# Designing a minibinder around a glutamate on an SMI1/KNR4 protein

A loop glutamate stands out in this site on an SMI1/KNR4 family protein from Clostridium: an arginine, a lysine, a methionine and an aspartate of the starting minibinder all gather around it. Every structure and binding effect described here is computed, and nothing has been measured.

Target sequence: MKEEIKKLIEEYSEDAIFTGKISSDDIIEGAVTELGVNIPNDYRWFLKNYGQGGIGAVEILGISKINKAVFKDKTLEYRNYGLSDNLIVVENCDEWLYCIDVDTEKVVSWDRTNGVLGERYDTFLDFIIDRFNDEIENM

Starting binder: MAVDLDDMEIAALVRMVVERRLLEDALARAQRVKGDLRALAKDPEFMERLVARARDYLREEYGVELDEEYAKKQVKRQIYKAARRYARRRR

Co-folded model of the target and the binder:
Amino acid sequence: MKEEIKKLIEEYSEDAIFTGKISSDDIIEGAVTELGVNIPNDYRWFLKNYGQGGIGAVEILGISKINKAVFKDKTLEYRNYGLSDNLIVVENCDEWLYCIDVDTEKVVSWDRTNGVLGERYDTFLDFIIDRFNDEIENM
Amino acid sequence: MAVDLDDMEIAALVRMVVERRLLEDALARAQRVKGDLRALAKDPEFMERLVARARDYLREEYGVELDEEYAKKQVKRQIYKAARRYARRRR
């Protein structure tokens, strides 16, 4: 699955933006401390190697160009709006969020009115593969 | 660079430039265009002008010289995001 993601990113590099490989894991460990939850290994892999970004309209939150943990800040922000402490925000789709549930490692959709709308993907890797392929099909 | 803009701030400014141009085109064409917004990202002349507009705006207002290849990717991203946003309205 990681190899498939790398291939998609390389093949569609003309339509992709990523902030890039992070210089240190310290920013991730700082986020663990502030959020009070572990970050699943598949998402750590994405953060370490790609920072933040995606193909086309897809933008997976992560680590910014100036080394900010954008996903952490967005997660803390949405805790003020009822986001459960076990959820990490990984994509803002305007009308809903995609979040990792750290207890199950599944990806769920969430909005402020209803809370969790559904369990959408079994893993973070399934999630980004589907999001990227869906974007590619519509490009 | 002259001002420390993060990638999210650059994205927001480019979004504003892109969406303003899309609004201008819609108003000027008053329901004449039925094309996919994604097709604009593939139009070399539209893209060249919009990329130049975005680069000029950030240089003039913020003193930031965007790399041309990065600016092109960001303009494409904002067109693709606009296309999804308009599709989600479902009207």
């Amino acid at each position: 699955m990681k190899e498939e993601i790398k291939k998609l990113i390389e093949e569609y590099s003309e339509d992709a933006i990523f902030t890039g490989k992070i210089s240190s894991d310290d920013i991730i460990e700082g986020a663990v401390t502030e959020l009070g939850v572990n970050i699943p290994n598949d998402y750590r892999w994405f953060l370490k190697n790609y920072g933040q970004g995606g193909i086309g309209a897809v933008e997976i939150l992560g680590i910014s160009k100036i080394n900010k943990a954008v996903f952490k800040d967005k997660t803390l922000e949405y805790r003020n709006y009822g986001l459960s402490d076990n959820l990490i925000v990984v994509e803002n789709c305007d009308e809903w969020l995609y979040c990792i549930d750290v207890d199950t490692e599944k990806v769920v959709s969430w909005d402020r009115t209803n809370g969790v709308l559904g369990e959408r993907y079994d893993t973070f890797l399934d999630f980004i593969i589907d999001r990227f392929n869906d974007e590619i099909e519509n490009m | 660079m002259a001002v420390d803009l993060d990638d999210m701030e650059i994205a927001a400014l480019v979004r504003m430039v892109v969406e303003r141009r899309l609004l201008e085109d819609a108003l000027a064409r008053a329901q004449r265009v039925k094309g996919d917004l994604r097709a604009l990202a593939k139009d070399p002349e539209f893209m060249e002008r919009l990329v130049a507009r975005a680069r000029d705006y950030l240089r003039e207002e913020y003193g930031v010289e965007l790399d041309e290849e990065y600016a092109k990717k960001q303009v494409k991203r904002q067109i693709y995001k606009a296309a999804r946003r308009y599709a989600r309205r479902r009207r």

Each round alters the working design, the best so far, and its substitutions carry forward only if the variant ranks higher. Target residues are marked as such, and all others belong to the binder.

## The N-terminal patch and the helical contacts

Problem 1: Asp7 meets target Thr19, Gln52, Ser64 and Lys65, Met8 rests on target Glu59, and Arg84 forms salt bridges with target Asp134 and Glu135. What does p.Asp7Ser + p.Met8Ala + p.Arg84Ile do?

Solution: It ranks lower. Ser7 and Ile84 only graze the target, and Ala8 loses touch. Shorter reach and lost charge pairing probably contribute.

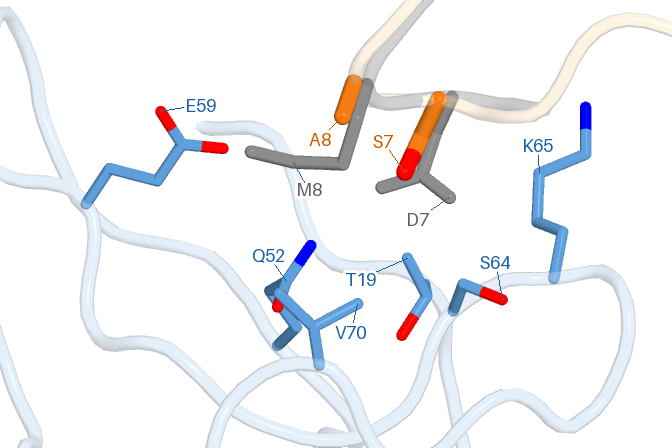
p.Asp7Ser + p.Met8Ala near target Gln52, Glu59 and Lys65, with old side chains gray, new ones orange and target residues blue. Throughout, dashed lines are the polar contacts of just the one model drawn; only those that persist from model to model count as bonds in the text.

Problem 2: Arg38 hydrogen-bonds to the backbone of target Asn138, and Gln74 lies against target Ile17. How does p.Arg38Ile + p.Gln74Ala fare?

Solution: The calculation disfavors it. Ile38 settles against target Met139 and Lys34 takes over at target Asn138, but Ala74 hardly reaches target Ile17. The new contacts apparently fail to repay the losses.

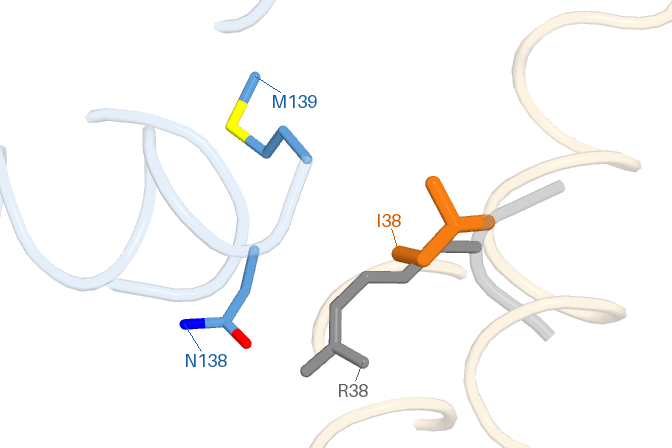
p.Arg38Ile beside target Asn138 and Met139.

Problem 3: Asp6 hydrogen-bonds to target Ser64 and the backbone of target Lys65 and Ile66. Tyr70 touches target Ile17, and Lys76 pairs with target Asp15. What follows from p.Asp6Glu + p.Tyr70Asp + p.Lys76Pro?

Solution: The set is predicted to be harmful. The binder docks differently, with none of the new residues holding the target. Proline, lacking a backbone amide hydrogen, may also disturb helix 4.

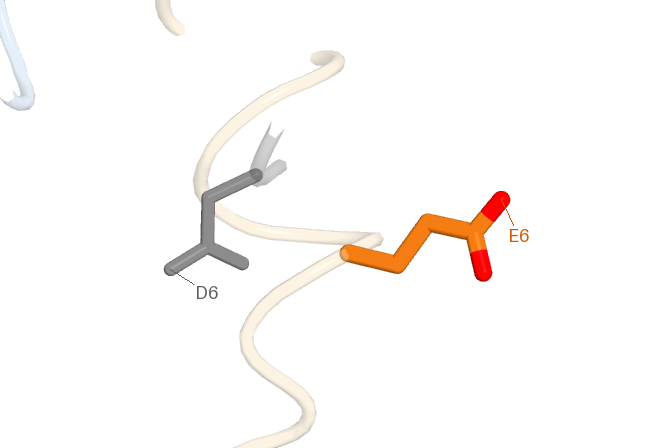
p.Asp6Glu, with the old binder laid onto the new pose and no target residue near enough to draw.

Problem 4: Asp7 hydrogen-bonds to target Gln52 and Lys65, Met8 touches target Glu59, and Ile10 brushes target Lys65. Where does p.Asp7Leu + p.Met8Tyr + p.Ile10Glu rank?

Solution: Lower than the working design. Leu7 leans on target Lys65, Tyr8 and Glu10 find no lasting partner, and Asp6 loses its bonds to target Ser64 and Lys65. This patch seems to need hydrogen-bond acceptors, which leucine's side chain lacks.

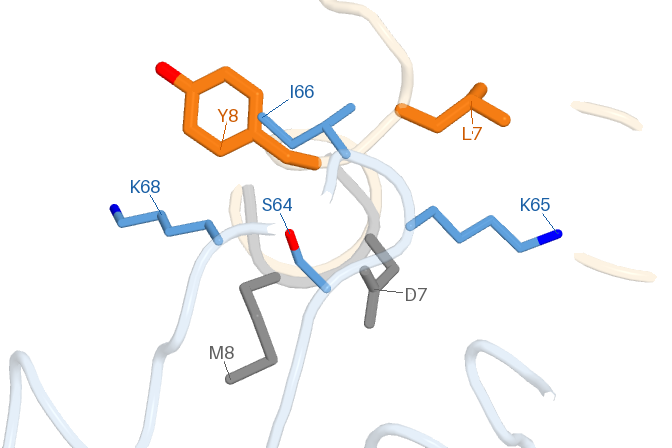
p.Asp7Leu + p.Met8Tyr near target Ser64, Lys65 and Ile66, with the old binder laid onto the new pose.

Problem 5: Asp7 bonds to target Gln52, Lys42 bonds to the backbone of target Met139, and Gln74 touches target Ile17. What about p.Asp7Glu + p.Lys42Arg + p.Gln74Pro?

Solution: It is strongly disfavored, and the binder cannot be placed reliably. Proline inside helix 4 is a suspect, though there are no trustworthy contacts to consult.

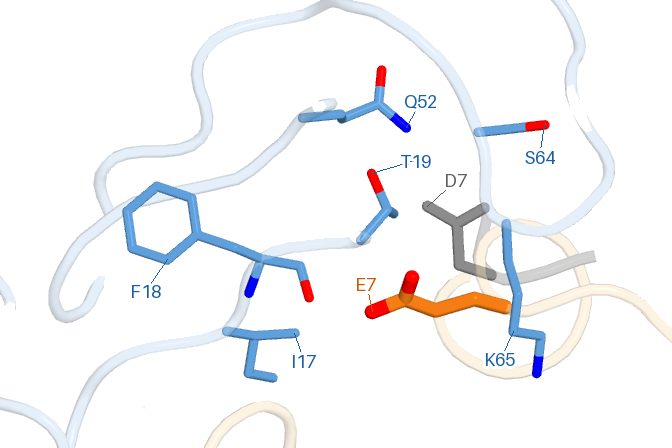
p.Asp7Glu near target Thr19, Gln52 and Lys65, with the variant laid onto the earlier pose.

Problem 6: Asp7, Met8 and Gln74 meet target Gln52, Glu59 and Ile17, respectively. How does p.Asp7Tyr + p.Met8Gln + p.Gln74Leu compare?

Solution: It ranks far lower. Leu74 keeps the contact with target Ile17 and Tyr7 bonds to target Glu59, but Gln8 only skims the surface, and Asp6 loses its bonds to target Ser64 and Lys65. The bulky ring may unsettle that polar network.

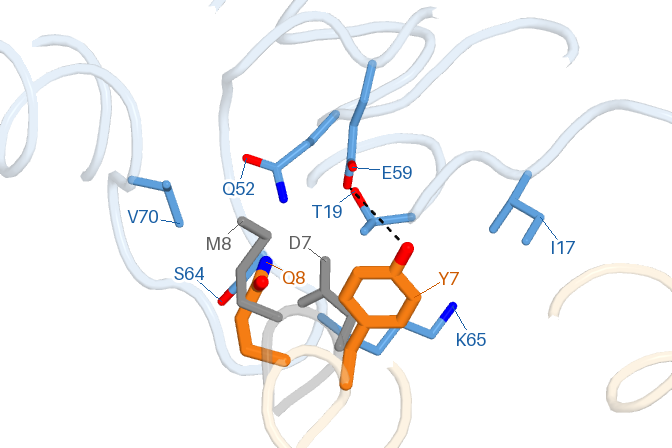
p.Asp7Tyr + p.Met8Gln among target Gln52, Glu59, Ser64 and Lys65.

## Helix 4 and the acidic surface

Problem 7: Lys76 and Tyr80 engage target Asp15, Tyr80 also covers target Gly56, Ala57 and Met139, and Arg88 pairs with target Asp94. What does p.Lys76Gln + p.Tyr80Asp + p.Arg88Gln bring?

Solution: It is predicted to be very harmful, leaving no dependable pose. Removing positive charges and trading a ring for a carboxylate plausibly suits this acidic surface poorly.

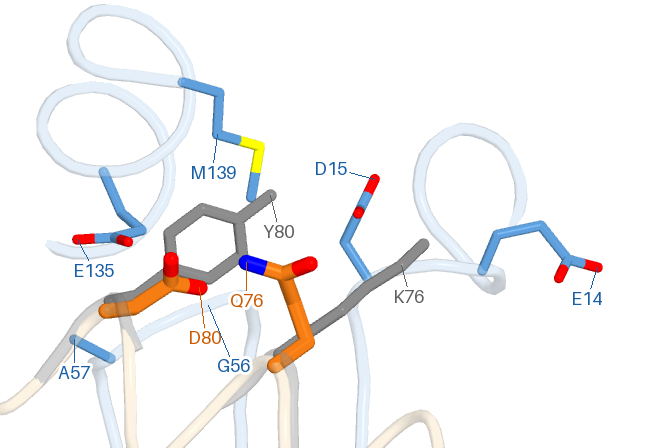
p.Lys76Gln + p.Tyr80Asp near target Glu14, Asp15, Ala57 and Met139.

Problem 8: Lys42 bonds to target Met139, while Lys81 bonds to the backbone of target Ala57 and pairs with target Glu59. How is p.Lys42Asn + p.Lys81Arg judged?

Solution: The calculation strongly disfavors it. Asn42 disengages, and Arg81 turns to target Asp94, which Arg88 loses. Conserving charge may not suffice when a longer side chain finds a different partner.

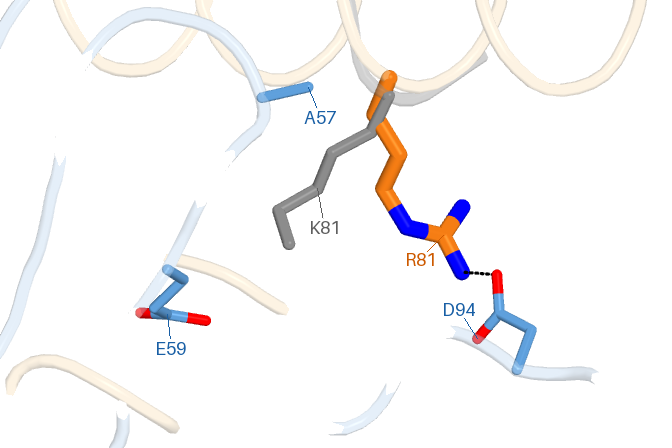
p.Lys81Arg with target Ala57, Glu59 and Asp94.

Problem 9: Gln74 touches target Ile17, and Arg77 bonds to that residue's backbone while pairing with target Glu59. What happens with p.Gln74Arg + p.Arg77Met?

Solution: The pair is predicted to be harmless, ranking about level, and is not kept. Both new residues lie against target Ile17, and Arg74 now forms a salt bridge with target Glu59. That may offset the bridge that methionine cannot make.

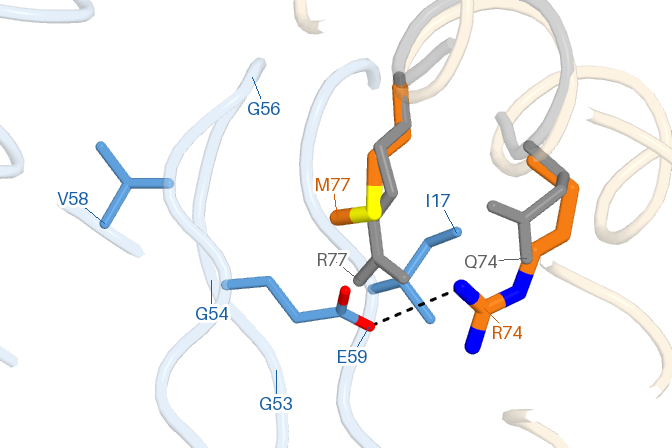
p.Gln74Arg + p.Arg77Met near target Ile17, Gly54, Gly56 and Glu59.

Problem 10: Asp7 bonds to target Gln52, Gln74 meets target Ile17, and Arg77 pairs with target Glu59. Where does p.Asp7Glu + p.Gln74Tyr + p.Arg77Glu land?

Solution: It ranks much lower, with no credible docking. Glu77 would probably repel target Glu59, and tyrosine at 74 offers no compensating charge.

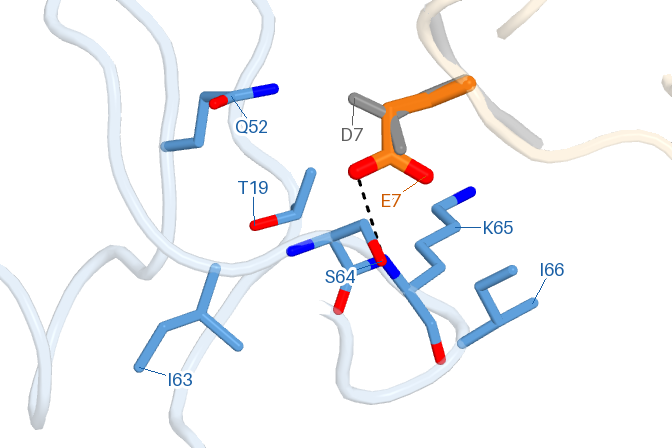
p.Asp7Glu beside target Thr19, Gln52, Ser64 and Lys65.

Problem 11: Asp6 holds the loop at target Ser64, Arg38 bonds to target Asn138, and Lys81 pairs with target Glu59. What comes of p.Asp6Glu + p.Arg38Glu + p.Lys81Arg?

Solution: Considerable harm is predicted, and the binder's position becomes uncertain. Charge reversal near the target's acidic last helix could contribute, as could either lengthened side chain.

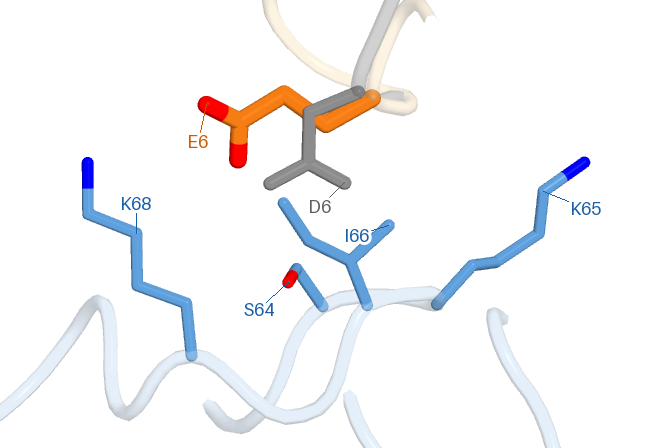
p.Asp6Glu near target Ser64, Lys65, Ile66 and Lys68.

Problem 12: Tyr70 and Lys73 touch target Ile17, Lys73 bonds to the backbone of target Ser13, and Tyr80 bonds to target Asp15. How does p.Tyr70Phe + p.Lys73Asn + p.Tyr80Phe do?

Solution: It is heavily disfavored, and no reliable complex emerges. Phenylalanine lacks tyrosine's hydroxyl and asparagine lacks lysine's reach, so missing hydrogen bonds are a reasonable guess.

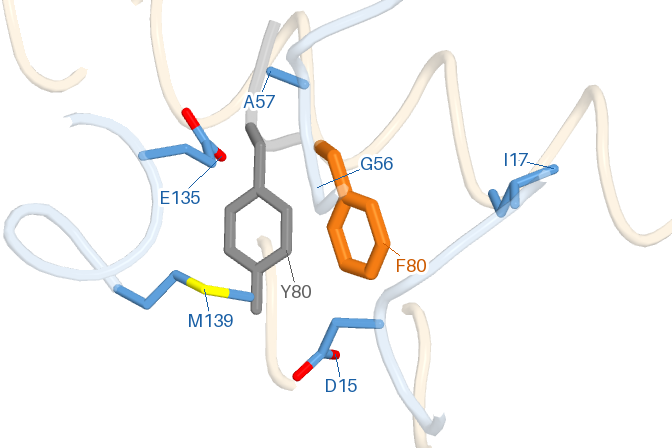
p.Tyr80Phe with target Asp15, Gly56, Ala57 and Met139.

## The target's last helix and the opposite edge

Problem 13: Arg38 bonds to target Asn138, Arg84 pairs with target Asp134 and Glu135, and Arg90 has no regular partner. What does p.Arg38Leu + p.Arg84Phe + p.Arg90His change?

Solution: The variant ranks far lower. Leu38 rests on target Met139, Phe84 merely brushes target Trp96, and His90 stays free. Hydrophobic groups seem poor replacements for arginines facing an acidic helix.

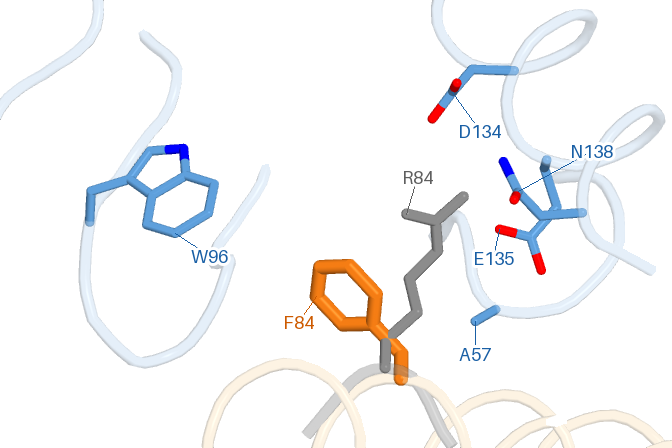
p.Arg84Phe near target Trp96, Asp134 and Glu135.

Problem 14: Arg38 bonds to the backbone of target Asn138, and Arg77 spans target Ile17 and Glu59. What is the effect of p.Arg38Gln + p.Arg77Gly?

Solution: It is predicted to be very harmful. Gln38 preserves the backbone bond, whereas Gly77 only grazes target Gly56. The likelier cause is therefore glycine, which removes packing and charge and may loosen the helix, although it is not tested alone.

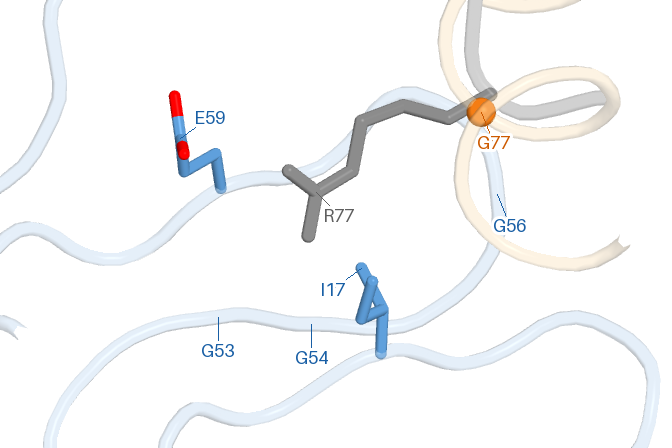
p.Arg77Gly with target Ile17, Gly56 and Glu59.

Problem 15: Asp6 bonds to target Ser64, Lys65 and Ile66, Met8 touches target Glu59, and Arg84 pairs with target Asp134 and Glu135. What about p.Asp6Glu + p.Met8Phe + p.Arg84His?

Solution: The calculation disfavors it sharply. Glu6 only rests against target Ile66, Phe8 disengages, and His84 hydrogen-bonds to target Glu135 without a salt bridge. Both ends of the interface probably suffer.

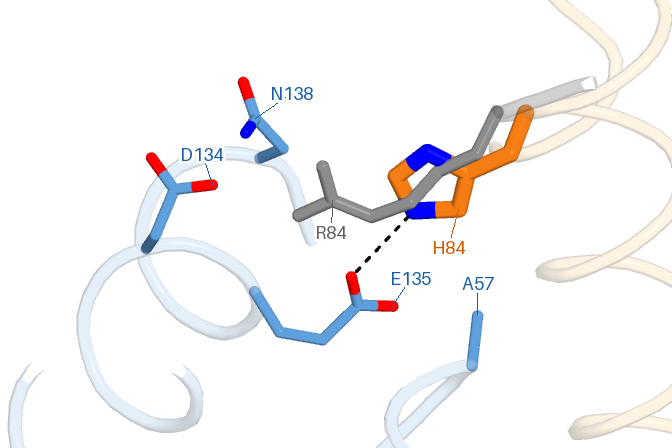
p.Arg84His near target Asp134, Glu135 and Asn138.

## Around target Ile17 and Ile66

Problem 16: Met8 touches target Glu59, while Lys42 and Lys73 bond to the backbone at target Met139 and Ser13, respectively. How does p.Met8Asp + p.Lys42Asn + p.Lys73Leu fare?

Solution: It ranks lower, and the binder shifts. Asp8 pairs with target Lys74 but nears target Glu77, Asn42 meets target Glu14, and Leu73 covers target Ile17 and Thr19. Losing the lysines' backbone bonds may permit the slide, in which Asp6 gives up loop contacts.

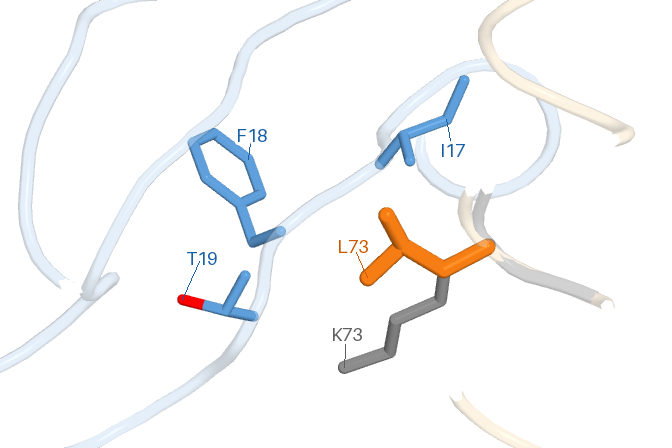
p.Lys73Leu near target Ile17, Phe18 and Thr19, with the old binder laid onto the new pose.

Problem 17: Neither Asp4, in the opening loop, nor Ala11, in helix 1, keeps in contact with the target. What does p.Asp4Glu + p.Ala11Gly do?

Solution: It is favored by the calculation and becomes the working design. Glu4 reaches target Ile66, while Gly11 remains out of contact. The extra length may help, but this contact explains little, and neither substitution is tested separately.

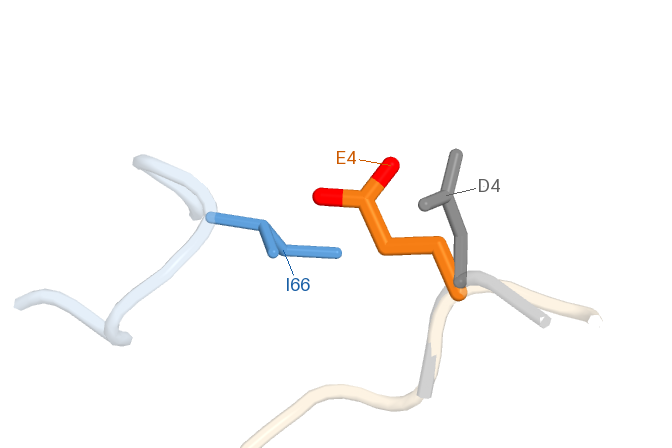
p.Asp4Glu beside target Ile66.

Problem 18: Gln74 lies against target Ile17, while Leu27 in helix 1 and Arg90 in helix 4 lack target partners. Where does p.Leu27Lys + p.Gln74Arg + p.Arg90Gln rank?

Solution: It ranks higher and is carried forward. Arg74 keeps target Ile17 and pairs with target Glu59, and Arg77 gains backbone bonds to target Gly54 and Gly56. Glu4 leaves target Ile66, and Met8 leaves target Glu59. Unlike in round 9, Arg74 joins Arg77, which plausibly explains the gain, though the other substitutions may contribute.

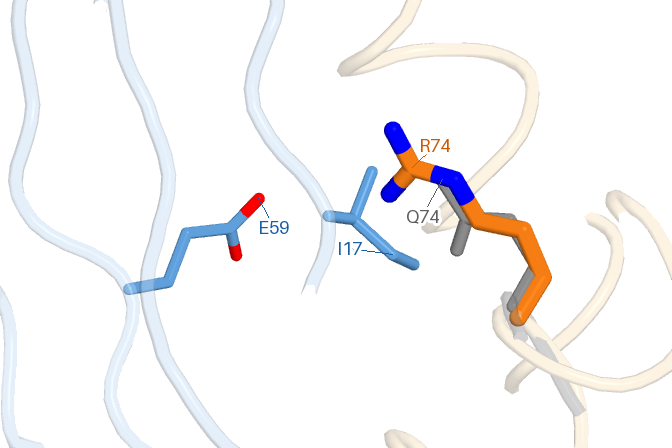
p.Gln74Arg with target Ile17 and Glu59.

## The whole interface

The best design carries p.Asp4Glu + p.Ala11Gly + p.Leu27Lys + p.Gln74Arg + p.Arg90Gln. It ranks far higher than the start, and its interface is predicted with confidence.

Final binder: MAVELDDMEIGALVRMVVERRLLEDAKARAQRVKGDLRALAKDPEFMERLVARARDYLREEYGVELDEEYAKKRVKRQIYKAARRYARRQR

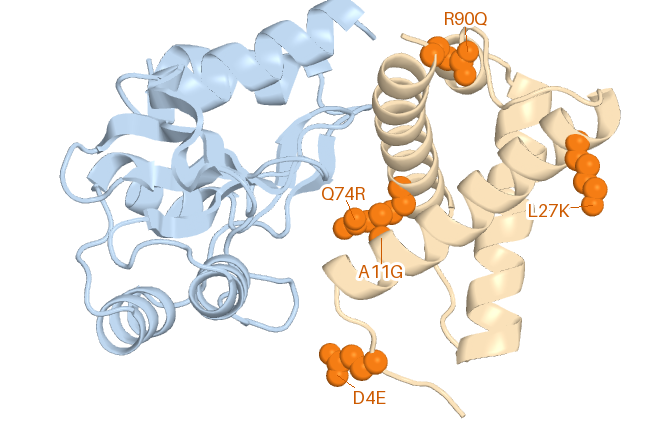
The final complex, with the target pale blue, the binder pale orange and side chains that differ from the start as orange spheres.

What does this target want? Since substitutions always come in groups, each position's preference is an inference. The predictions favor a helix 4 bearing long, positive side chains, whose stems provide packing while their tips find carboxylates or backbone oxygens. Arg74, Arg77 and Lys81 surround target Glu59. Lys76 pairs with target Asp15, Arg84 with target Asp134 and Glu135, and Arg88, in the final model, with target Glu95. Among them, Tyr80 supplies a ring for packing and a hydroxyl for target Asp15.

At the edges, the predictions favor short acceptors, Asp6 and Asp7, against the loop around target Ser64. They also favor long donors, Arg38, Lys42 and Lys73, reaching the backbone at target Asn138, Met139 and Ser13.

The calculation disfavors designs that replace either of those aspartates, put proline, glycine or acids on the contact face of helix 4, or remove its salt bridges without compensation. Even conservative swaps, such as glutamate at binder position 6 or arginine at 81, appear only in designs that rank lower.